Designing a minibinder against a barstar family protein

A tyrosine on a helix is the landmark of this site on a barstar family protein from Lactobacillales. Around it, the site offers further aromatic residues, a pair of lysines and several acidic side chains. The starting binder was a helical minibinder of 86 residues.

Target sequence: MEIEQVNSQEANEVKRNLSNDNYFVAEIDGKKINTLEEYMKEIIRIFHFPEGLFKNFNNFDSYDDWMTDLSWLSEKGWVDKRNKGYVLFIYNFDEMMKDDPKIKNKIIYYFEESIIPFWQDEVEHVVVDGKAKIFKVFIVKNR

Starting binder sequence: MTAEEVVRRAIERSRKAASEPGEFQADNFQVIMKRLRRLSRRYGVSEEDYRRAQREIEENFRALARKHPGEEAEKLLKAIKKAAAQ

Predicted structure:
């Protein structure tokens, strides 16, 4: 499943609908993200990573492990355990990490090639409840 | 999903990922192996079948590295050596 690109109006409509439909919704403002460290700290904040869980921000393998787990979100009450999935909106994407396109591309690569497909394909979730949770990413384009 | 299907899909994915050079060759290998390990545990892939799949995946990516030497190939070969030692 591809990362979806939407404009601001579409993003607002989709966000409202998903929030009302039992999804965990998280948002990043790309204007505030210039470095990998800033990205990882924001991910930790918006996905409520337990203290100390993710320390080495250059370690994409660990990041990938945690983004394909997310079990603490329901265990700690941030989302209903029956939630339909997780949704990330990245606002102002063109401004995010504009001085480091390689790292920006690597972040996108992990969403496209690991995180999104893991949740979409994930037989563990299908077997448990008969319905897989999804992970979805929206890139919100500037007008 | 069956144990046979887990192995078949992992090998097929490795053939596609190793068909052309790219910026994320080492990452591709690591993700495919991580997925194979997790699914093998869940669906009961035998140790023999897991190791056979691992060897084929490693060889697919070694062939990619040999065809297209460079910095990404060196990273890929290091990742393969690490996985093979496990």
């Amino acid at each position: 499943m591809e990362i979806e690109q939407v404009n601001s109006q579409e993003a607002n409509e989709v966000k409202r609908n998903l929030s009302n439909d039992n999804y965990f919704v998280a948002e990043i403002d790309g204007k505030k993200i210039n470095t990998l460290e800033e990205y990882m700290k924001e991910i930790i904040r918006i996905f409520h990573f337990p203290e100390g869980l993710f320390k080495n921000f250059n370690n994409f393998d660990s990041y990938d492990d945690w983004m394909t787990d997310l079990s603490w979100l329901s265990e700690k009450g941030w989302v209903d355990k029956r939630n339909k999935g997780y949704v990330l909106f990245i606002y102002n994407f063109d401004e995010m990490m504009k001085d480091d396109p390689k790292i920006k591309n690597k972040i996108i690569y992990y969403f496209e090639e690991s995180i999104i497909p893991f949740w979409q394909d994930e037989v563990e979730h299908v077997v448990v409840d008969g319905k897989a949770k999804i992970f979805k990413v929206f890139i919100v384009k500037n007008r | 999903m069956t144990a046979e299907e887990v192995v078949r899909r992992a090998i097929e994915r490795s053939r596609k990922a190793a068909s052309e050079p790219g910026e994320f060759q080492a990452d591709n290998f690591q993700v495919i192996m991580k997925r194979l390990r997790r699914l093998s545990r869940r669906y009961g892939v035998s140790e023999e079948d897991y190791r056979r799949a691992q060897r084929e995946i490693e060889e697919n990516f070694r062939a990619l590295a040999r065809k297209h030497p460079g910095e990404e190939a060196e990273k890929l070969l290091k990742a393969i050596k690490k996985a093979a030692a496990q």

All structures and binding outcomes here were computed, and none was measured by experiment.

In the starting model, that tyrosine, target Y109, met binder F24 from a loop and binder D27 and N28 from helix 2. Farther along helix 2, binder K34 and R38 faced a patch formed by target D61, D64 and D65. Every change below was made in the binder, and each variant was built on the running best and compared with it.

Variant 1. D27->N/Y43->L altered two helix 2 residues: D27 lay against target Y109 and Y110 and hydrogen-bonded to Y110, while Y43 had no stable partner. The pair was predicted to be strongly deleterious. No reliable binding pose emerged. Asparagine keeps the shape of aspartate without its charge, so the charge may have mattered, but the change at 43 could also have contributed.

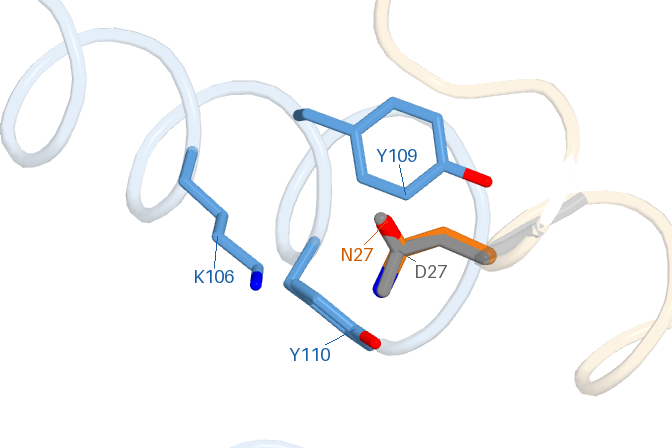
D27->N is shown near target K106, Y109 and Y110, with the variant laid onto the earlier pose, the old side chain gray, the new one orange and target residues blue. Each close-up shows one of several predicted models, with close polar atoms joined by dashes; the description keeps to bonds found in a majority of the models.

Variant 2. In K34->E/L39->V, the lysine had formed salt bridges with target D61, D64 and D65, and the leucine had rested on target E122. The result was predicted to be neutral, and the starting design stayed. The binder adopted a different pose, with E34 against target W66 and V39 grazing target D69. That shift may explain why reversing a charge beside an acidic patch carried no evident cost.

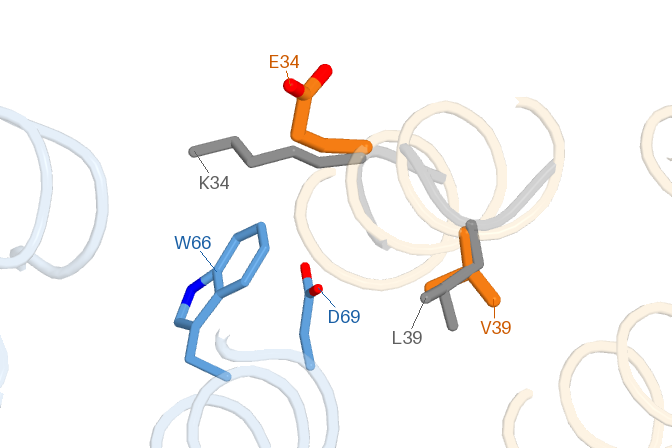
K34->E/L39->V is shown with target W66 and D69, the old binder laid onto the new pose.

Variant 3. M1->E/R38->N replaced the first residue, which had no steady contact, and an arginine that paired with target D65 and hydrogen-bonded to T68. It was predicted to be neutral and was not kept. N38 held neither partner, but E1 and binder R9 reached target H125, while binder R35 and R42 formed salt bridges with target D121 and E122. These gains may have offset the loss.

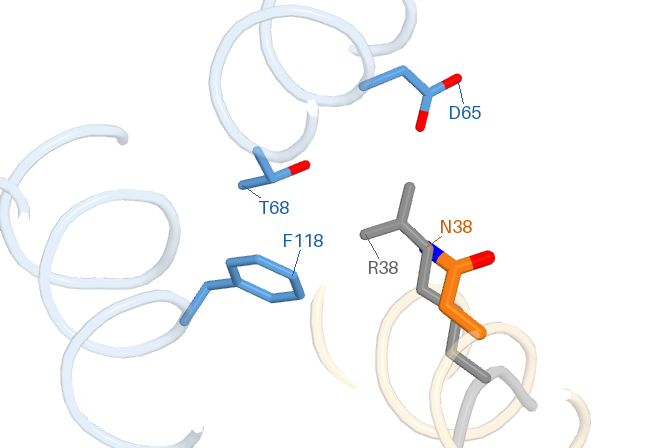
R38->N is shown with target D65, T68 and F118.

Variant 4. D27->Y/Y43->V exchanged the aspartate beside target Y109 and Y110, along with the unengaged Y43. The effect was predicted to be severely deleterious. The binder could not be placed with confidence. A bulky, uncharged ring may have been a poor substitute for a small carboxylate, although position 43 had again changed alongside it.

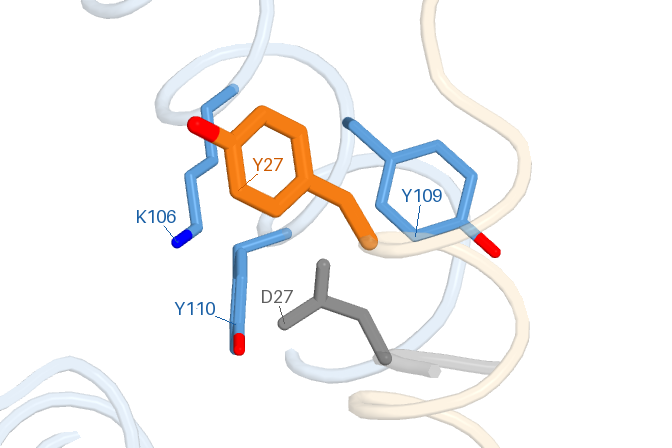
D27->Y is shown with target K106, Y109 and Y110.

Variant 5. R13->N/L39->N removed a helix 1 arginine that hydrogen-bonded to the backbone of target E113, and the leucine on target E122. This variant was predicted to be neutral, leaving the running best unchanged. N13 had no lasting contact and N39 only brushed E122, suggesting that neither original interaction was essential.

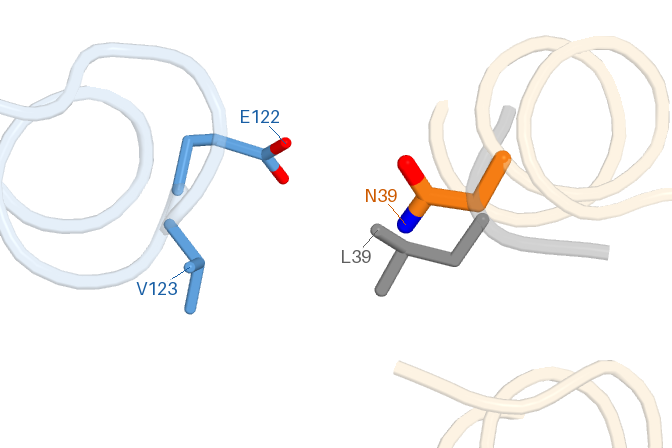
L39->N is shown with target E122 and V123.

Variant 6. N28->D/V31->I changed helix 2 where N28 packed against and hydrogen-bonded to target Y109, and V31 touched target S114. Together they were predicted to be strongly deleterious. There was no trustworthy pose to inspect. One possibility is that the new carboxylate was unwelcome near target E113.

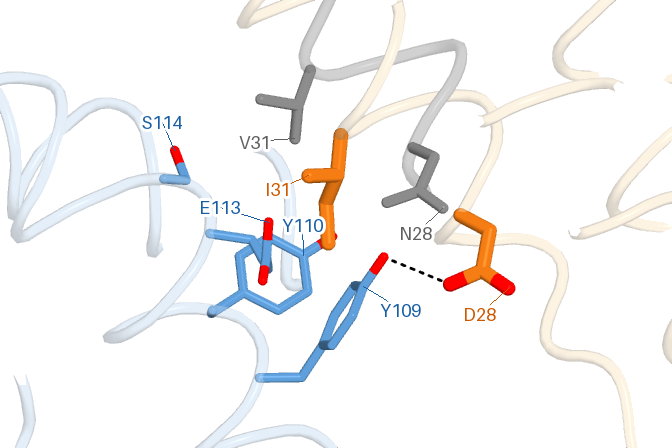
N28->D/V31->I is shown with target Y109, Y110, E113 and S114.

Variant 7. N28->H/V31->I replaced the same partners of target Y109 and S114. It was predicted to be beneficial and became the running best. H28 kept packing and a hydrogen bond with Y109, and the larger I31 reached target Y110 as well as S114, though binder D27 stopped packing against Y109. Because variant 6 also carried I31, the gap between the two came from position 28, where a largely uncharged ring probably suited the site better than an acid. The gain over the start could have come from either change.

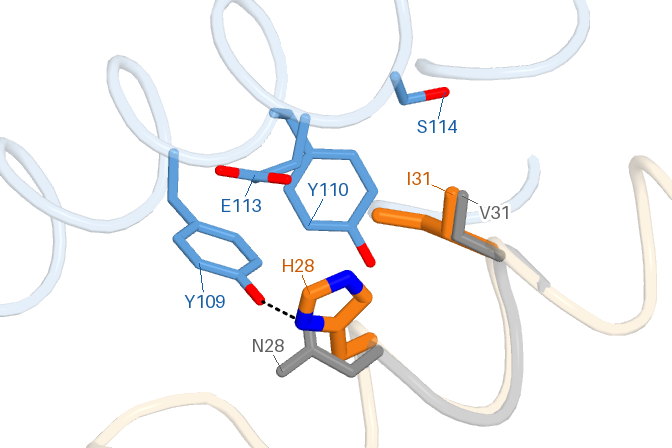
N28->H/V31->I is shown with target Y109, Y110, E113 and S114.

Variant 8. G22->P/R37->K involved a loop glycine and a helix 2 arginine, neither in steady contact with the target. The combination was predicted to be highly deleterious. The new residues were equally unengaged. Elsewhere, binder D27 regained target Y109, while binder E72 and K75 lost contact with target K102, removing a salt bridge and a like-charge encounter. Proline may have distorted the loop leading to binder F24, but the contacts did not establish a cause.

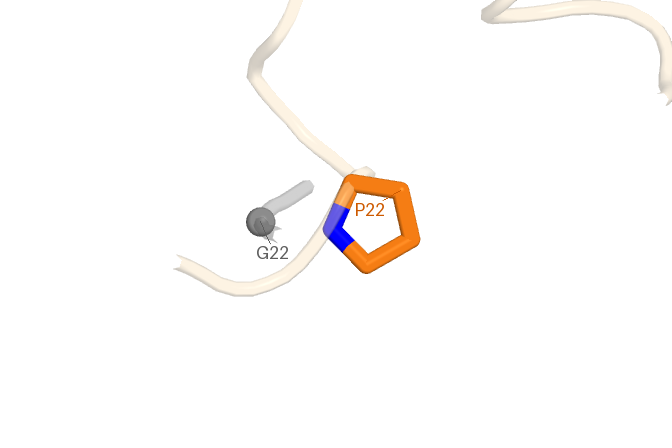
G22->P is shown with no target residue close enough to draw.

Variant 9. Y43->F/E71->P altered a tyrosine that now lay against target H125 and hydrogen-bonded to its backbone, and a helix 4 glutamate with no regular partner. These changes were predicted to be deleterious. F43, lacking the hydroxyl, packed against target V126 instead. Either the lost hydrogen bond or a proline in helix 4 could have been responsible.

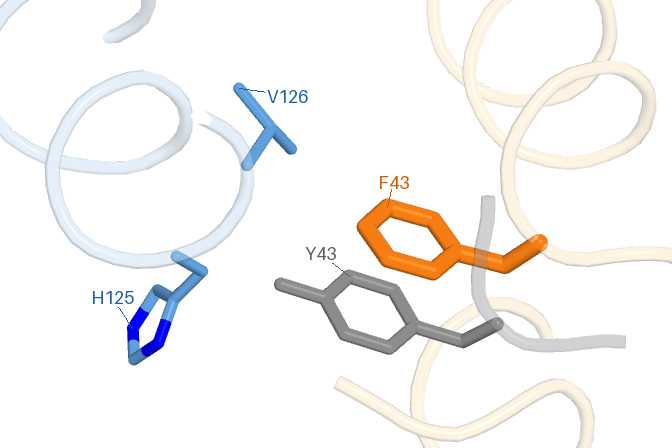
Y43->F is shown with target H125 and V126.

Variant 10. K34->R/L39->E replaced the lysine bridging target D61, D64 and D65, and a leucine that by now only grazed target V126. The pair was predicted to be beneficial and was carried forward. R34 packed against all three aspartates and formed salt bridges with D61 and D64, while E39 had no stable contact. Binder D27 also gained contact with target K106, and binder R38 engaged target T68 more fully. Arginine's broad guanidinium group plausibly covered the acidic patch better, though its effect was not isolated.

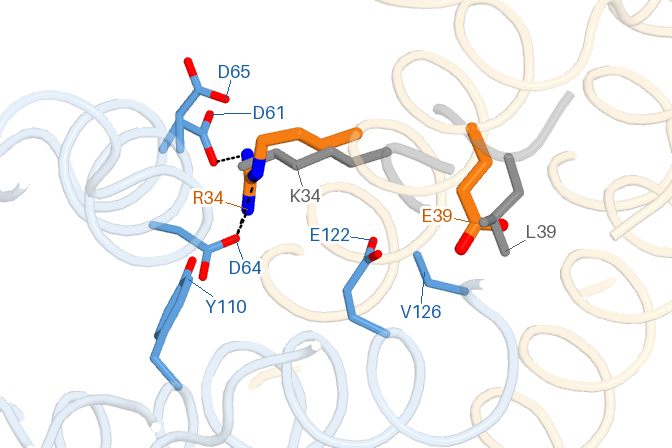
K34->R/L39->E is shown with target D61, D64, D65, Y110, E122 and V126.

Variant 11. Q25->P/G70->D changed a residue early in helix 2 and a loop residue just before helix 4, both without steady target contacts. This was predicted to be beneficial, and both changes entered the running best. Neither P25 nor D70 engaged the target, so contacts did not explain the gain. Proline often suits a helix's first turn and aspartate can cap a helix's start, so either may have steadied the binder's fold.

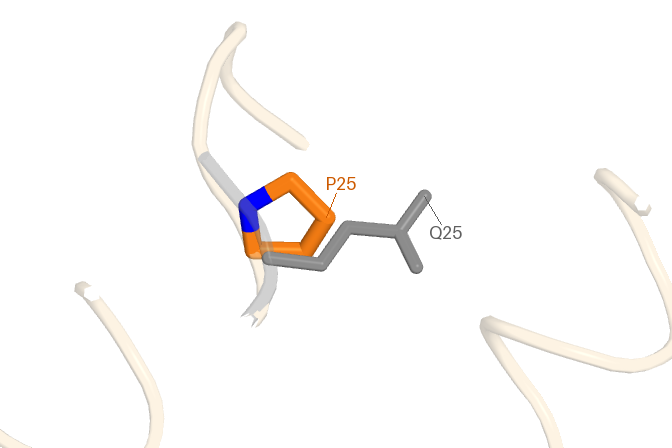
Q25->P is shown with no target residue close enough to draw.

Variant 12. With R13->Y/Y43->F, the binder exchanged an arginine now paired with target D121 and a tyrosine now only brushing target V126. The outcome was predicted to be neutral, and neither change was kept. Y13 skimmed D121, and F43 had no persistent contact. The tolerance of F43 here hinted that proline had been the problem in variant 9, although Y43 had been more engaged in that background.

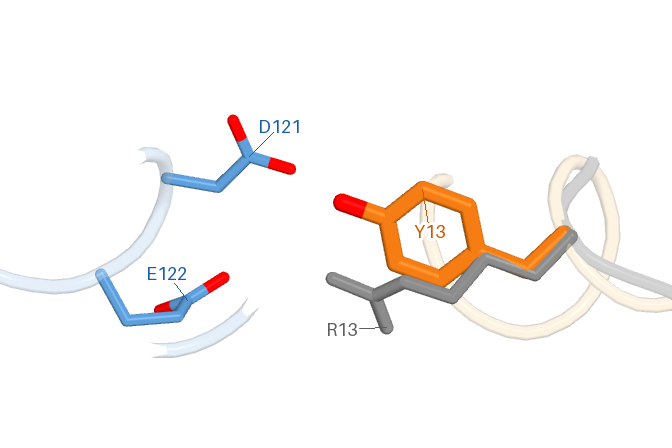
R13->Y is shown with target D121 and E122.

Variant 13. E23->R/F24->W altered the loop where E23 lightly touched target K102, N105 and Y109, and F24 nestled against those residues and K106. It was predicted to be strongly deleterious. R23 kept the light contacts, but W24 no longer packed against K102, and binder D27 lost its packing with K106. Tryptophan may have been too large, or arginine may have been repelled by the target lysines.

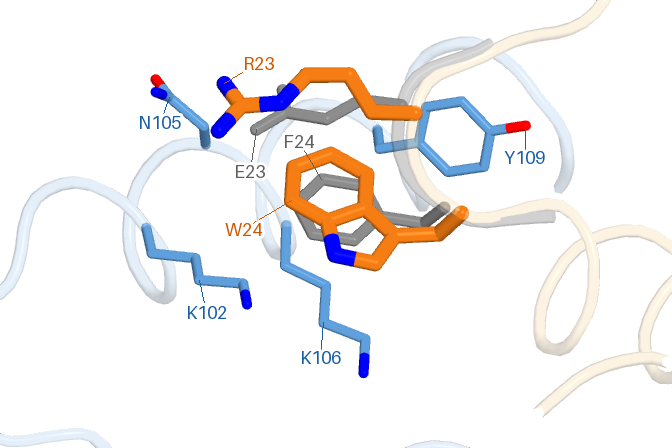
E23->R/F24->W is shown with target K102, N105, K106 and Y109.

Variant 14. E23->S/R38->K replaced the same loop glutamate and the arginine that held target D65 and T68. Predicted to be neutral, the variant did not displace the running best. S23 just reached target Y109, K38 preserved the salt bridge to D65 and a hydrogen bond to T68, and binder R9 gained a hydrogen bond to target H125. Lysine apparently did much the same job as arginine at 38.

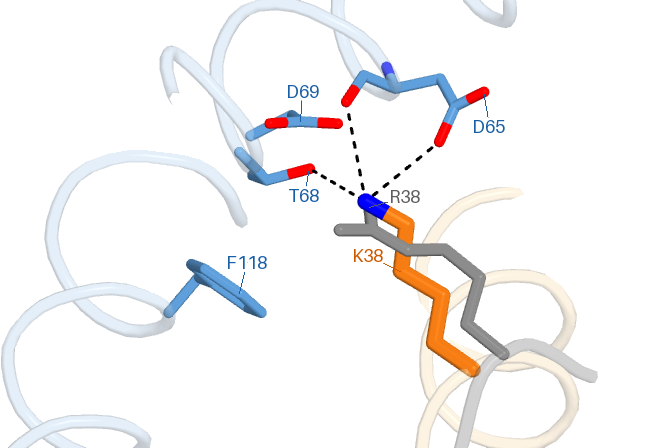
R38->K is shown with target D65, T68, D69 and F118.

Variant 15. R9->K/E23->V changed a helix 1 arginine paired with target D121, and the glutamate at the edge of target K102, N105 and Y109. The pair was predicted to be deleterious. K9 only grazed target H125 and V23 only grazed Y109, although binder R38 gained a hydrogen bond to the backbone of target D65. The missing salt bridge was a plausible cause, but valine might also have suited the loop poorly.

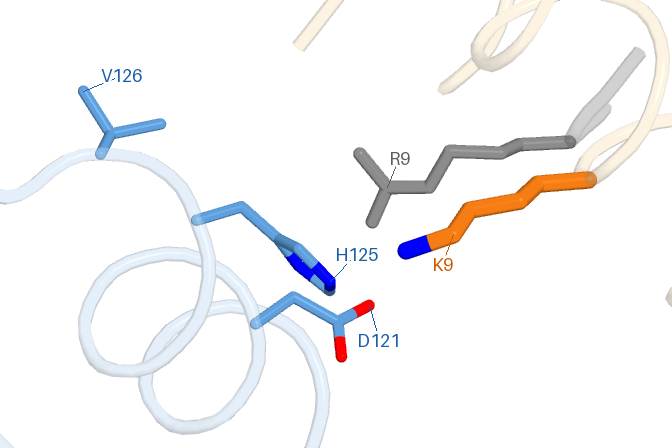
R9->K is shown with target D121, H125 and V126.

Variant 16. D27->E/E72->L altered two acids: D27 formed a salt bridge with target K106 and a hydrogen bond with Y110, while E72 on helix 4 paired with target K102. The result was predicted to be deleterious. E27 kept its packing and salt bridge but lacked the hydrogen bond, and L72 had no steady partner. Binder K75 now approached the like charge of K106 instead of K102, and binder R34 gained a salt bridge with target D65. Either lost polar interaction could have accounted for the decline.

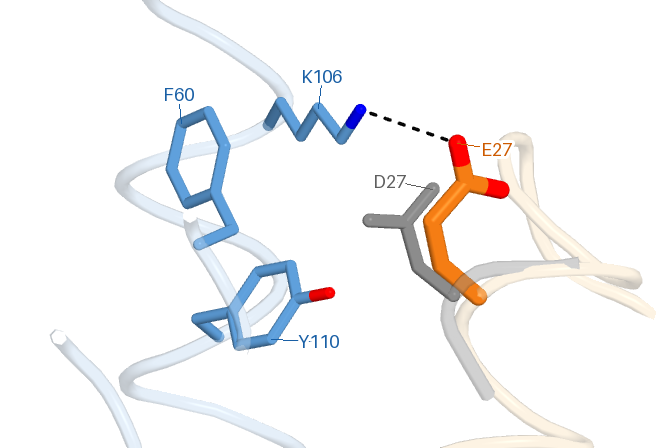
D27->E is shown with target F60, K106 and Y110.

Variant 17. H28->P/R34->K replaced the histidine against target Y109 and E113, and the arginine across target D61, D64 and D65. These changes were predicted to be severely deleterious. P28 still touched Y109 but made no hydrogen bond, while K34 bridged all three aspartates. Binder R9 and R13 lost their salt bridges to target D121, and binder R35 left target F118. Since lysine had served at 34 earlier, proline disturbing helix 2 was the likelier cause.

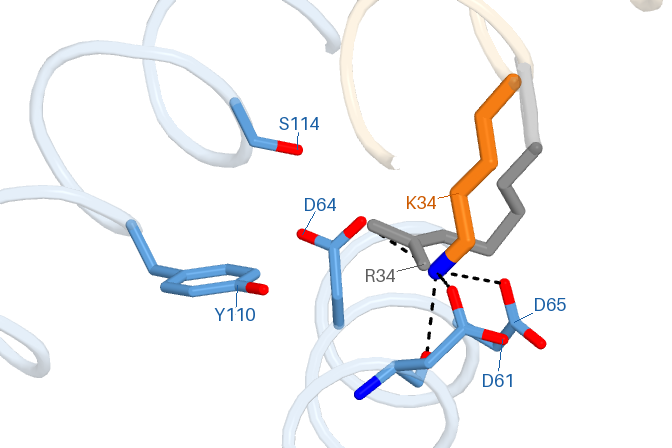
R34->K is shown with target D61, D64, D65, Y110 and S114.

Variant 18. H28->M/R34->Y again exchanged the hydrogen-bond partner of target Y109 and the arginine on the aspartate patch. The combination was predicted to be strongly deleterious. M28 packed against target Y109 and E113 without a hydrogen bond, and Y34 touched and hydrogen-bonded to target D65 but offered no charge. Binder R13 and R35 traded target D121 for other partners. Packing probably could not replace the lost polar interactions, though the two changes could not be separated.

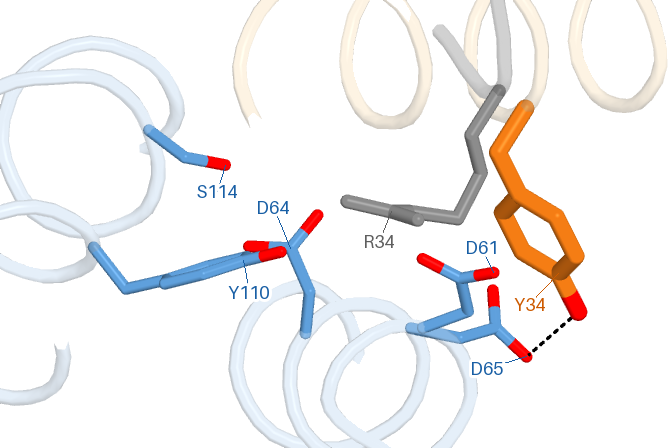
R34->Y is shown with target D61, D64, D65, Y110 and S114.

The overall best design was variant 11, which carried Q25->P/N28->H/V31->I/K34->R/L39->E/G70->D. It was predicted to be far better than the start, and its interface was modelled with confidence.

Final binder sequence: MTAEEVVRRAIERSRKAASEPGEFPADHFQIIMRRLRRESRRYGVSEEDYRRAQREIEENFRALARKHPDEEAEKLLKAIKKAAAQ

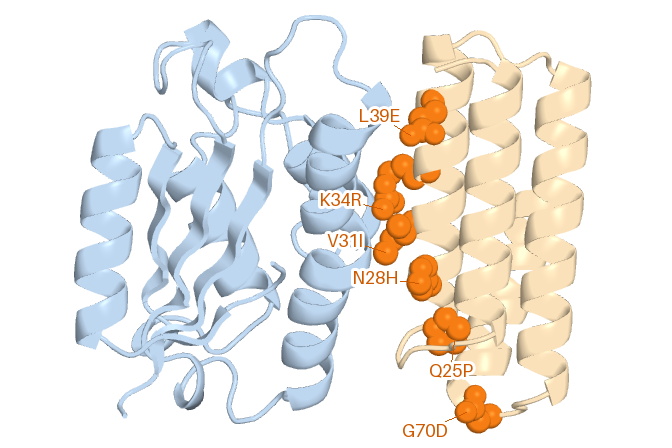
The whole final complex is shown with the target pale blue, the binder pale orange and the side chains that differ from the start as orange spheres.

The predictions favored a binder that met both the target's tyrosines and its acidic surface, mainly through helix 2. At the tyrosines, they favored phenylalanine at binder position 24, a short acid at 27 for target K106 and Y110, a hydrogen-bonding histidine at 28 for target Y109, and isoleucine at 31 for target Y110 and S114. On the acidic surface they favored arginine at 34, supported by binder R9, R13 and R35 at target D121, binder R38 at target D65, and binder R42 at target E122. Binder E72 supplied an opposite charge for target K102, and binder P25 and D70 were favored as a pair despite making no steady contact.

Binder positions 13, 38 and 39 tolerated substitution. With the caution that changes always came in pairs, the predictions argued against replacing D27, placing an acid or methionine at 28 or tyrosine at 34, combining extra bulk and positive charge at 23 and 24, giving up the salt bridges of R9 or E72, and putting proline at 22, 28 or 71.